Researcher: The target is a universal stress family protein from Nitrososphaeria: MDFKNIMVAFDSSSYSYRAFDAALDVAEAKSKITVTTVLTGIYQPSIGFSMKYNKEELAKYTKVIRKTVSKLESLAKKKNISVTLKILQNPSVSTAIVKHVHSSKYDLLVIGSHGRTGLNKMILGSIANSVIQKVKCPVMVVK

The starting minibinder is: EDDDPDGGFTFTEDELKSPEAPARYIKKFINQMRDVLDDAKGASPEERQGHINNILKLTDGFVDFLKKALKLSDKQAQGIKDYILKQVLN

In silico complex, binder last:
């Protein structure tokens, strides 16, 4: 099975780095990996209600995340694999991932078994478990 | 449909002008807070508390917006807040 359009859910945890490495191992040359990060913050403008950062805050977080992803891009380039960054904004990480996968044409989603604060002793963290139950594309869970 | 490409939502006072809009947006907000609570299932106590705190903060902001947009009394706003939290947290 050849994977050409892969999404990796990434939160800078050891689990998400291993997920990226696994995606890199199963990707073919000339494949694309979209590294996807979910921001769960809120912004309340003076007029209206929003669960998104304003432009200045988003640019600040994007700059930090892009520095990390540029290192991943360099690793993938050695295998002729392109890496792009996608930033999602939603108070629910699993909802953001599921909606993004369903509005896109990924042939594989790769996620770590746990996130930044997940307990080692659990088989799956809550986000991984929710995503597996809801997405319609193949999923690889990486311990 | 209410789909934001990023999965969050933003709306303004003008979007509340129809008679059914407030109930529709309250239901949408409740469903999204249930998604946040579902993310906390099986999480560490610290992570779960973080999700609950986020739900409380988002609910306060949403109800404050409704209060201003619909010119609600304090009692009406508190009733909506109590209803939302009951539906989300039981």
């Amino acid at each position: 099975m050849d994977f050409k359009n892969i999404m990796v859910a990434f939160d800078s945890s050891s689990y998400s780095y291993r997920a990226f490495d696994a995606a890199l191992d199963v990707a073919e040359a000339k494949s694309k990996i979209t590294v996807t990060t979910v921001l769960t913050g809120i912004y309340q403008p003076s007029i209206g209600f929003s669960m998104k950062y304003n432009k200045e805050e988003l640019a600040k977080y994007t700059k930090v995340i892009r520095k990390t992803v540029s290192k991943l891009e360099s690793l993938a380039k050695k295998k002729n694999i392109s890496v792009t960054l996608k930033i999602l904004q939603n108070p629910s990480v699993s909802t953001a991932i599921v909606k993004h996968v369903h509005s896109s044409k990924y042939d594989l989603l790769v996620i770590g078994s746990h996130g930044r604060t997940g307990l080692n002793k659990m088989i799956l963290g809550s986000i991984a478990n929710s995503v597996i139950q809801k997405v319609k594309c193949p999923v690889m869970v990486v311990k | 449909e209410d789909d934001d490409p990023d999965g969050g939502f933003t709306f303004t006072e003008d979007e509340l002008k129809s008679p059914e809009a407030p109930a529709r947006y309250i239901k949408k907000f409740i469903n999204q807070m249930r998604d946040v609570l579902d993310d906390a299932k099986g999480a560490s106590p610290e992570e779960r508390q973080g999700h609950i705190n986020n739900i409380l903060k988002l609910t306060d902001g949403f109800v404050d917006f409704l209060k201003k947009a619909l010119k609600l009394s304090d009692k009406q706003a508190q009733g909506i807040k109590d209803y939302i939290l009951k539906q989300v947290l039981n």

Every structure and effect discussed here is a computed prediction, not a measurement.

The first round is F to Y at binder position 65, which rests against target G48 and F49. Gain, loss, or no real change in binding?

Modeller: No real change is predicted. Tyrosine keeps both contacts, presumably through the same ring, and binder G61 adds a backbone hydrogen bond to target Q44. The starting design remains the incumbent, our best so far.

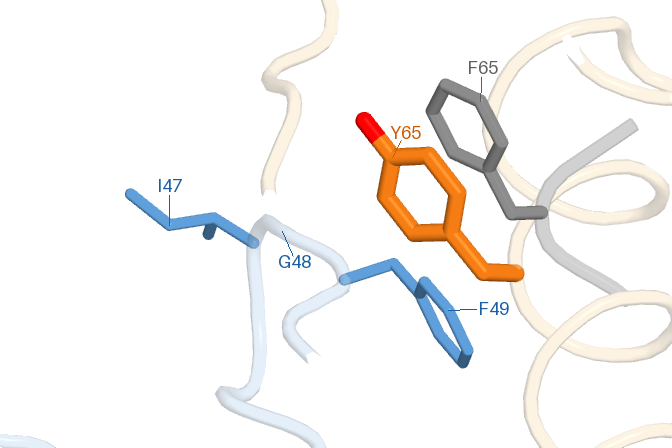
F to Y at position 65, with the old side chain gray, the new one orange, and target I47, G48 and F49 blue. The close-ups each come from a single predicted structure, whose polar contacts are dashed; the text goes by what most predictions agree on, which may be fewer bonds.

Researcher: Does K to W at position 57, which touches target I42, leave the target bound more firmly?

Modeller: No, about as firmly in the prediction, so it is not kept. Tryptophan also touches I42, suggesting that lysine's hydrocarbon stem already serves that purpose.

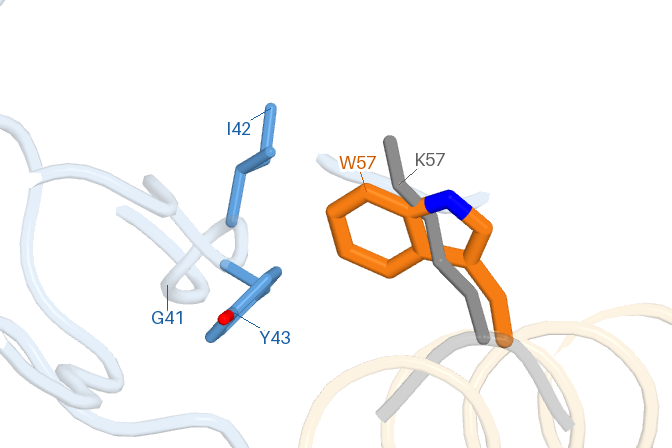
K to W at position 57, beside target G41, I42 and Y43.

Researcher: How would binding shift with D to Y at position 6 and V to W at 36? Binder D6 grazes target residues including K52 and N90, while V36 sits against target P91 and S92.

Modeller: It is predicted to weaken greatly, and no reliable complex emerges. Tryptophan may be too bulky for valine's place on helix 2, but neither replacement is tested alone.

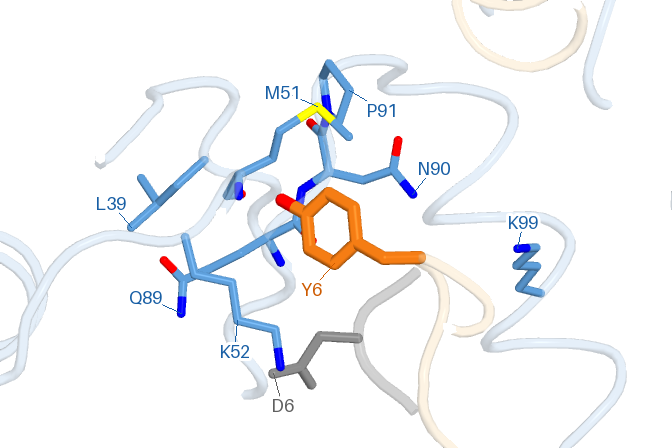
D to Y at position 6, overlaid on the earlier pose near target K52, N90 and K99.

Researcher: Take F to Y at position 11 and L to P at 58. Binder F11 hydrogen-bonds to target F49, backbone to backbone, and L58 touches target I42 and M51. Is this variant worse at binding?

Modeller: No, it is predicted to be equivalent, and the incumbent stays. Y11 keeps the bond and leans on F49, while P58 retains leucine's partners. Proline usually strains a helix, and the contacts don't explain why it is tolerated here.

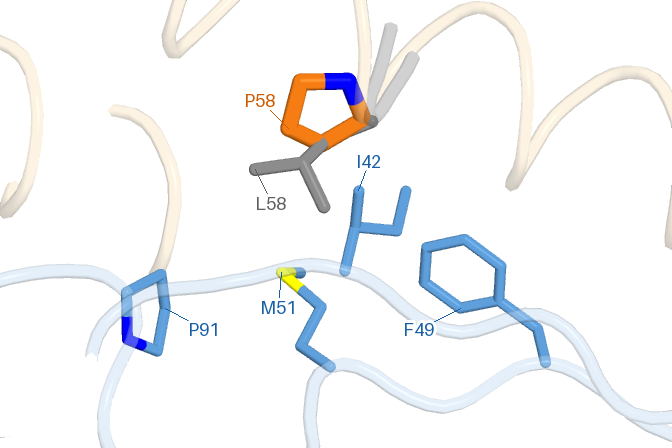
L to P at position 58, with target I42, F49, M51 and P91.

Researcher: Next come D to A at position 39 and K to R at 57, the neighbour of target I42. Binder D39 hydrogen-bonds to target S92, S94 and the V93 backbone, touches I127, and bonds to S126 through its own backbone. Does binding go down?

Modeller: Yes, predicted binding falls sharply, leaving the binder's placement uncertain. Alanine cannot make aspartate's side-chain hydrogen bonds, a likely cause, though this round cannot exclude an effect of arginine.

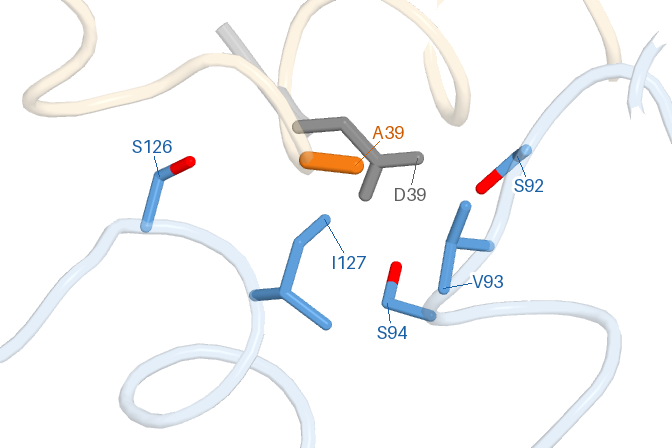
D to A at position 39, overlaid on the earlier pose beside target S92, V93 and S94.

Researcher: Say we make L to F at position 58, against target I42 and M51, and D to H at 64, which has no steady partner. Gain, loss, or no real change?

Modeller: No real change in modelled binding, so neither is kept. F58 additionally reaches target G41 and P91, and H64 brushes Q44, while binder D35 stops resting on target T95. A wider reach need not improve a design.

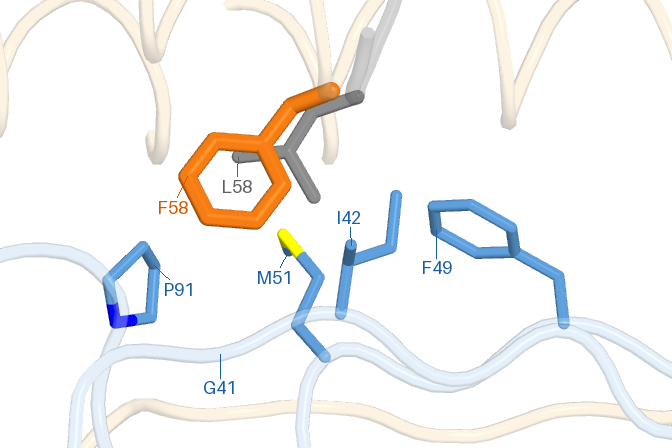
L to F at position 58, among target G41, I42, M51 and P91.

Researcher: Consider F to M at position 9, E to P at 13 and N to R at 54. Binder F9 touches target F49 and M51 and pairs with the M51 backbone. E13 has no steady contact, and N54 only skims target I42 and P91. Is the target held more firmly?

Modeller: Yes, more firmly by prediction, and this becomes the incumbent. M9 keeps the backbone bond and lies against target M51, K52, N90 and P91. R54 hydrogen-bonds to the P91 backbone, and P13 grazes target I47 and G48. Binder D4 loses its salt bridge to target K52. Methionine's flexibility and arginine's reach may both help, but the credit cannot be divided.

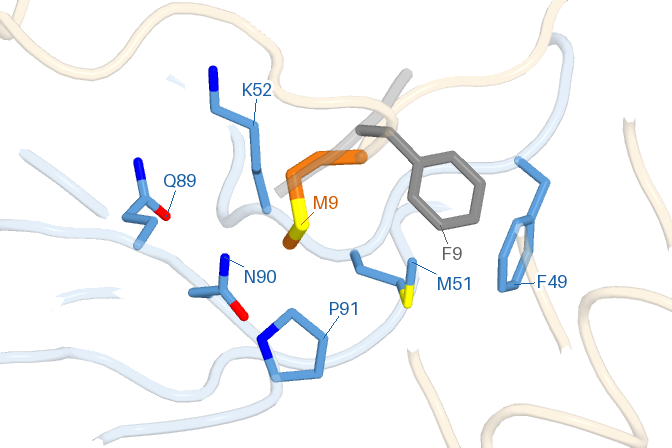
F to M at position 9, with target F49, M51, K52, N90 and P91.

Researcher: How would binding shift with F to S at position 11 and F to A at 62? Both rings lie against target F49.

Modeller: It is expected to weaken. S11 has no steady contact, A62 only brushes target P45, and the binder shifts, breaking M9's backbone bond to target M51. Removing both rings probably leaves too little nonpolar surface around F49.

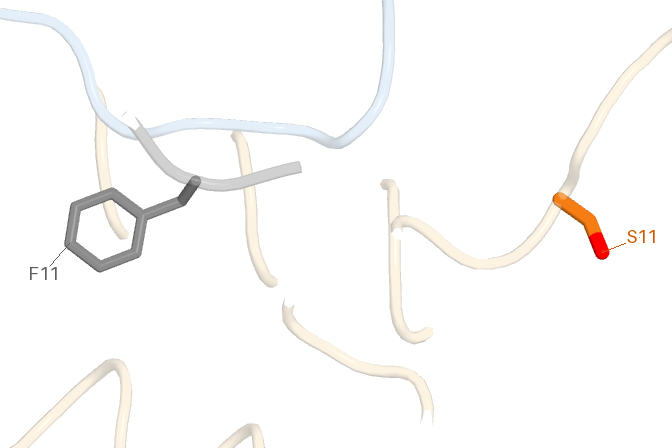
F to S at position 11, with the old binder overlaid on the new pose and no target residue close enough to draw.

Researcher: Now F to K at position 11, D to I at 39 and A to M at 40. The old residues respectively pair with target F49, bond around S92 and S94, and graze S126. Is this worse than the incumbent?

Modeller: Yes, far worse in predicted binding, with no dependable arrangement of the chains. Putting charge beside an aromatic ring and hydrocarbon among serine hydroxyls plausibly mismatches both patches, though the individual effects are unresolved.

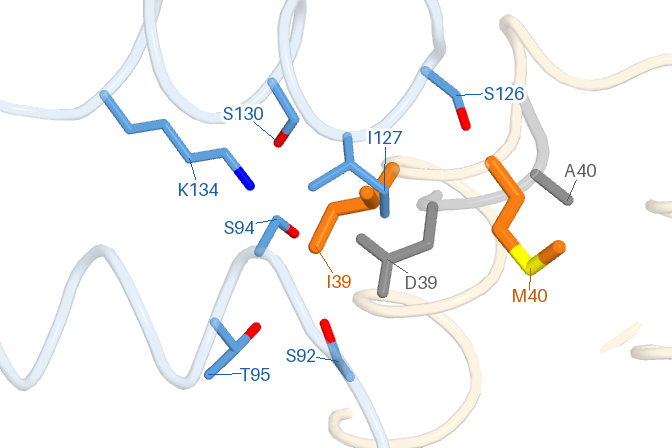
D to I at position 39 and A to M at 40, overlaid on the earlier pose near target S92, S94 and S126.

Researcher: Does binding go down after F to W at position 11, D to A at 39 and R to I at 54? These currently engage target F49, the serines around V93, and the P91 backbone, respectively.

Modeller: Yes, computed binding drops steeply, and the binder cannot be placed with confidence. Losing side-chain hydrogen bonds at 39 and 54 could explain it, so tryptophan's own effect is unknown.

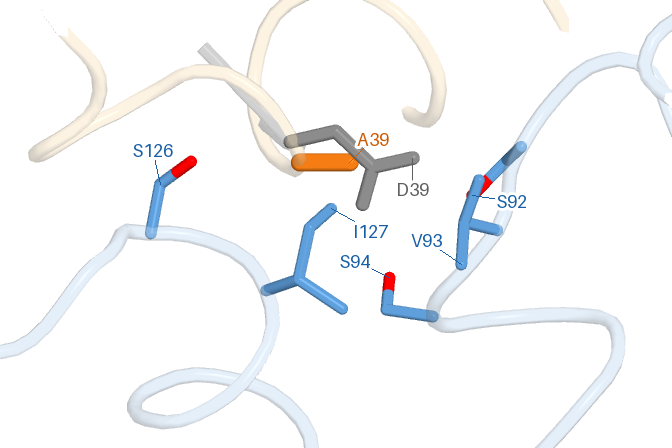
D to A at position 39, set on the earlier pose with target S92, S94, S126 and I127.

Researcher: Suppose we make M to D at position 9 and F to H at 65. Binder M9 touches target M51, K52, N90 and P91, and F65 covers G48 and F49. Gain, loss, or no real change?

Modeller: A predicted loss. H65 keeps its neighbours and adds a hydrogen bond to the F49 backbone, but D9 retains only a contact with M51. The binder moves, and its T10 and F11 lose hydrogen bonds to target S50 and F49. A charge in this largely nonpolar spot may unsettle the loop, although histidine could contribute.

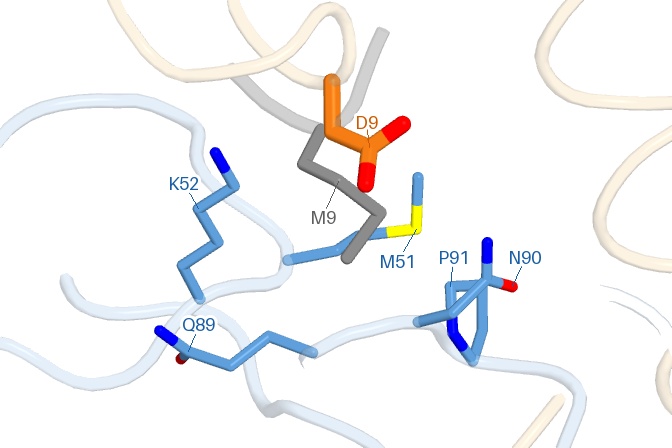
M to D at position 9, near target M51, K52, N90 and P91.

Researcher: Does D to T at position 39 alone, replacing the partner of target S92, V93 and S94, give a firmer hold?

Modeller: No, the predicted hold is far weaker, with no trustworthy pose. This isolates the importance of binder D39. Threonine is polar, but probably cannot match a charged carboxylate whose two oxygens accept several hydrogen bonds at once.

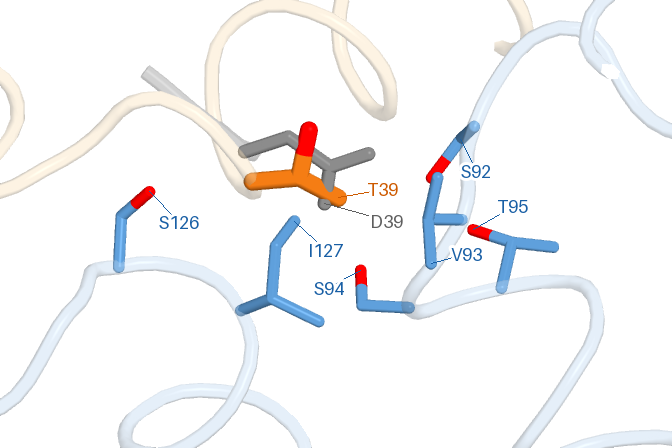
D to T at position 39, overlaid on the earlier pose beside target S92, V93 and S94.

Researcher: How would binding respond to D to Q at position 3, R to T at 54 and F to M at 62? Binder D3 skims target K86 and H100, R54 bonds to the P91 backbone, and F62 meets F49.

Modeller: It is expected to weaken. M62 still meets F49, but Q3 and T54 have no steady partners. The pose changes, and binder M9 and M33 leave target P91. Threonine may be too short to stand in for arginine, though all three replacements are suspects.

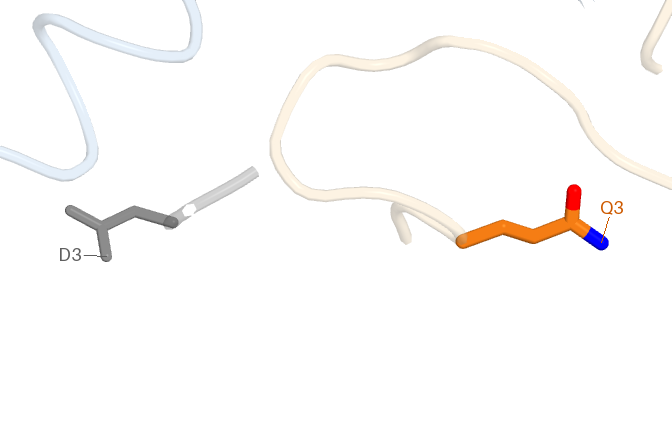
D to Q at position 3, with the old binder overlaid on the new pose and no target residue near enough to show.

Researcher: Is E to V at position 47 worse for binding? The glutamate makes only glancing contact with target T117 and S126.

Modeller: No, it is predicted to be better, and it joins the incumbent. V47 has no steady contact with the target, so the contacts don't explain the gain.

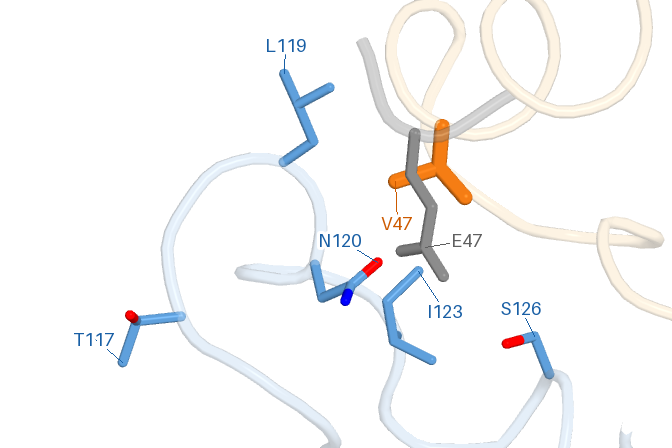
E to V at position 47, with target T117, L119, I123 and S126.

Researcher: Does binding fall with L to G at position 58 and G to K at 61? Binder L58 rests on target I42 and M51, while G61 grazes Q44 and F49.

Modeller: No, it stays about level in the prediction, and neither is carried forward. G58 makes little contact, but K61 bonds to the target's I42 backbone and lies along I42, Y43, Q44 and F49. Lysine may compensate for the missing leucine and for contacts that binder M9 loses.

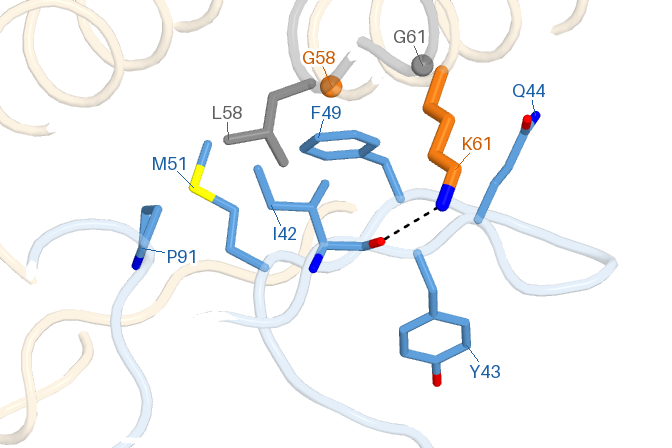
G to K at position 61 and L to G at 58, beside target I42, Y43, Q44 and F49.

Researcher: Say we introduce M to L at position 9 and F to V at 11. They pair with the backbones of target M51 and F49 and touch those residues, with M9 also reaching K52, N90 and P91. Gain, loss, or no real change?

Modeller: A predicted gain, making this the incumbent. Both backbone bonds survive, and both new side chains meet target F49. The backbones of binder D6 and G8 gain hydrogen bonds to target N90 and Q89. Compact nonpolar side chains may let the loop settle closer, but the credit belongs to the pair.

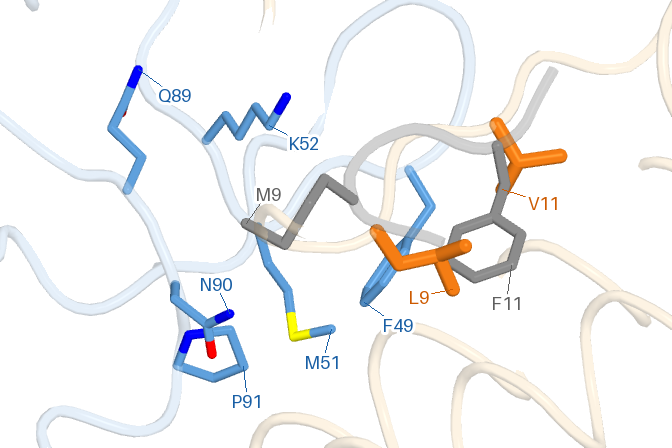
M to L at position 9 and F to V at 11, with target F49, M51, Q89 and N90.

Researcher: Which design ranks best overall?

Modeller: This incumbent, with a confidently modelled interface and far better predicted binding than the start. It carries F to L at position 9, F to V at 11, E to P at 13, E to V at 47 and N to R at 54: EDDDPDGGLTVTPDELKSPEAPARYIKKFINQMRDVLDDAKGASPEVRQGHINRILKLTDGFVDFLKKALKLSDKQAQGIKDYILKQVLN

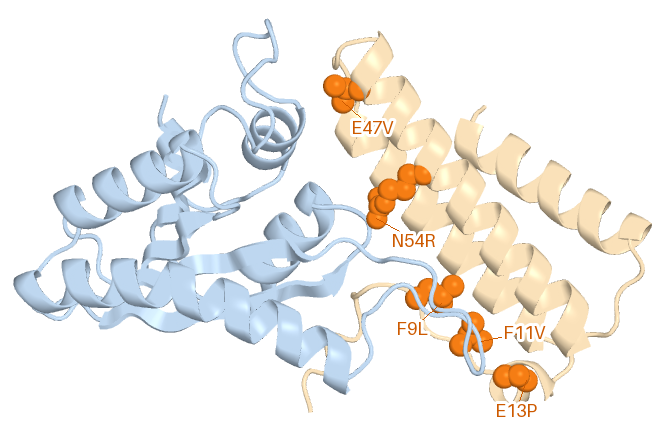
The whole final complex, with the target pale blue, the binder pale orange, and side chains that differ from the start as orange spheres.

Researcher: What does this target want from a binder?

Modeller: The predictions most clearly favor aspartate at binder position 39, hydrogen-bonding to target S92, S94 and the V93 backbone. They also favor nonpolar side chains at 9 and 11, best as leucine with valine, on a loop that pairs with the backbones of target M51 and F49. Binder F29, F62 and F65 surround that same F49, while M33 and V36 meet target P91. Arginine at 54 reaches the backbones of target G41 and P91, though its benefit is never isolated. Valine is preferred to glutamate at 47 for unclear reasons, and positions 57 and 58 tolerate quite different side chains.

Above all, the predictions argue against replacing D39. Less certainly, because the replacements come in combinations, they disfavor charge at 9 or 11, stripping the nonpolar cover from target F49, a bulky residue at 36 and a shorter one at 54.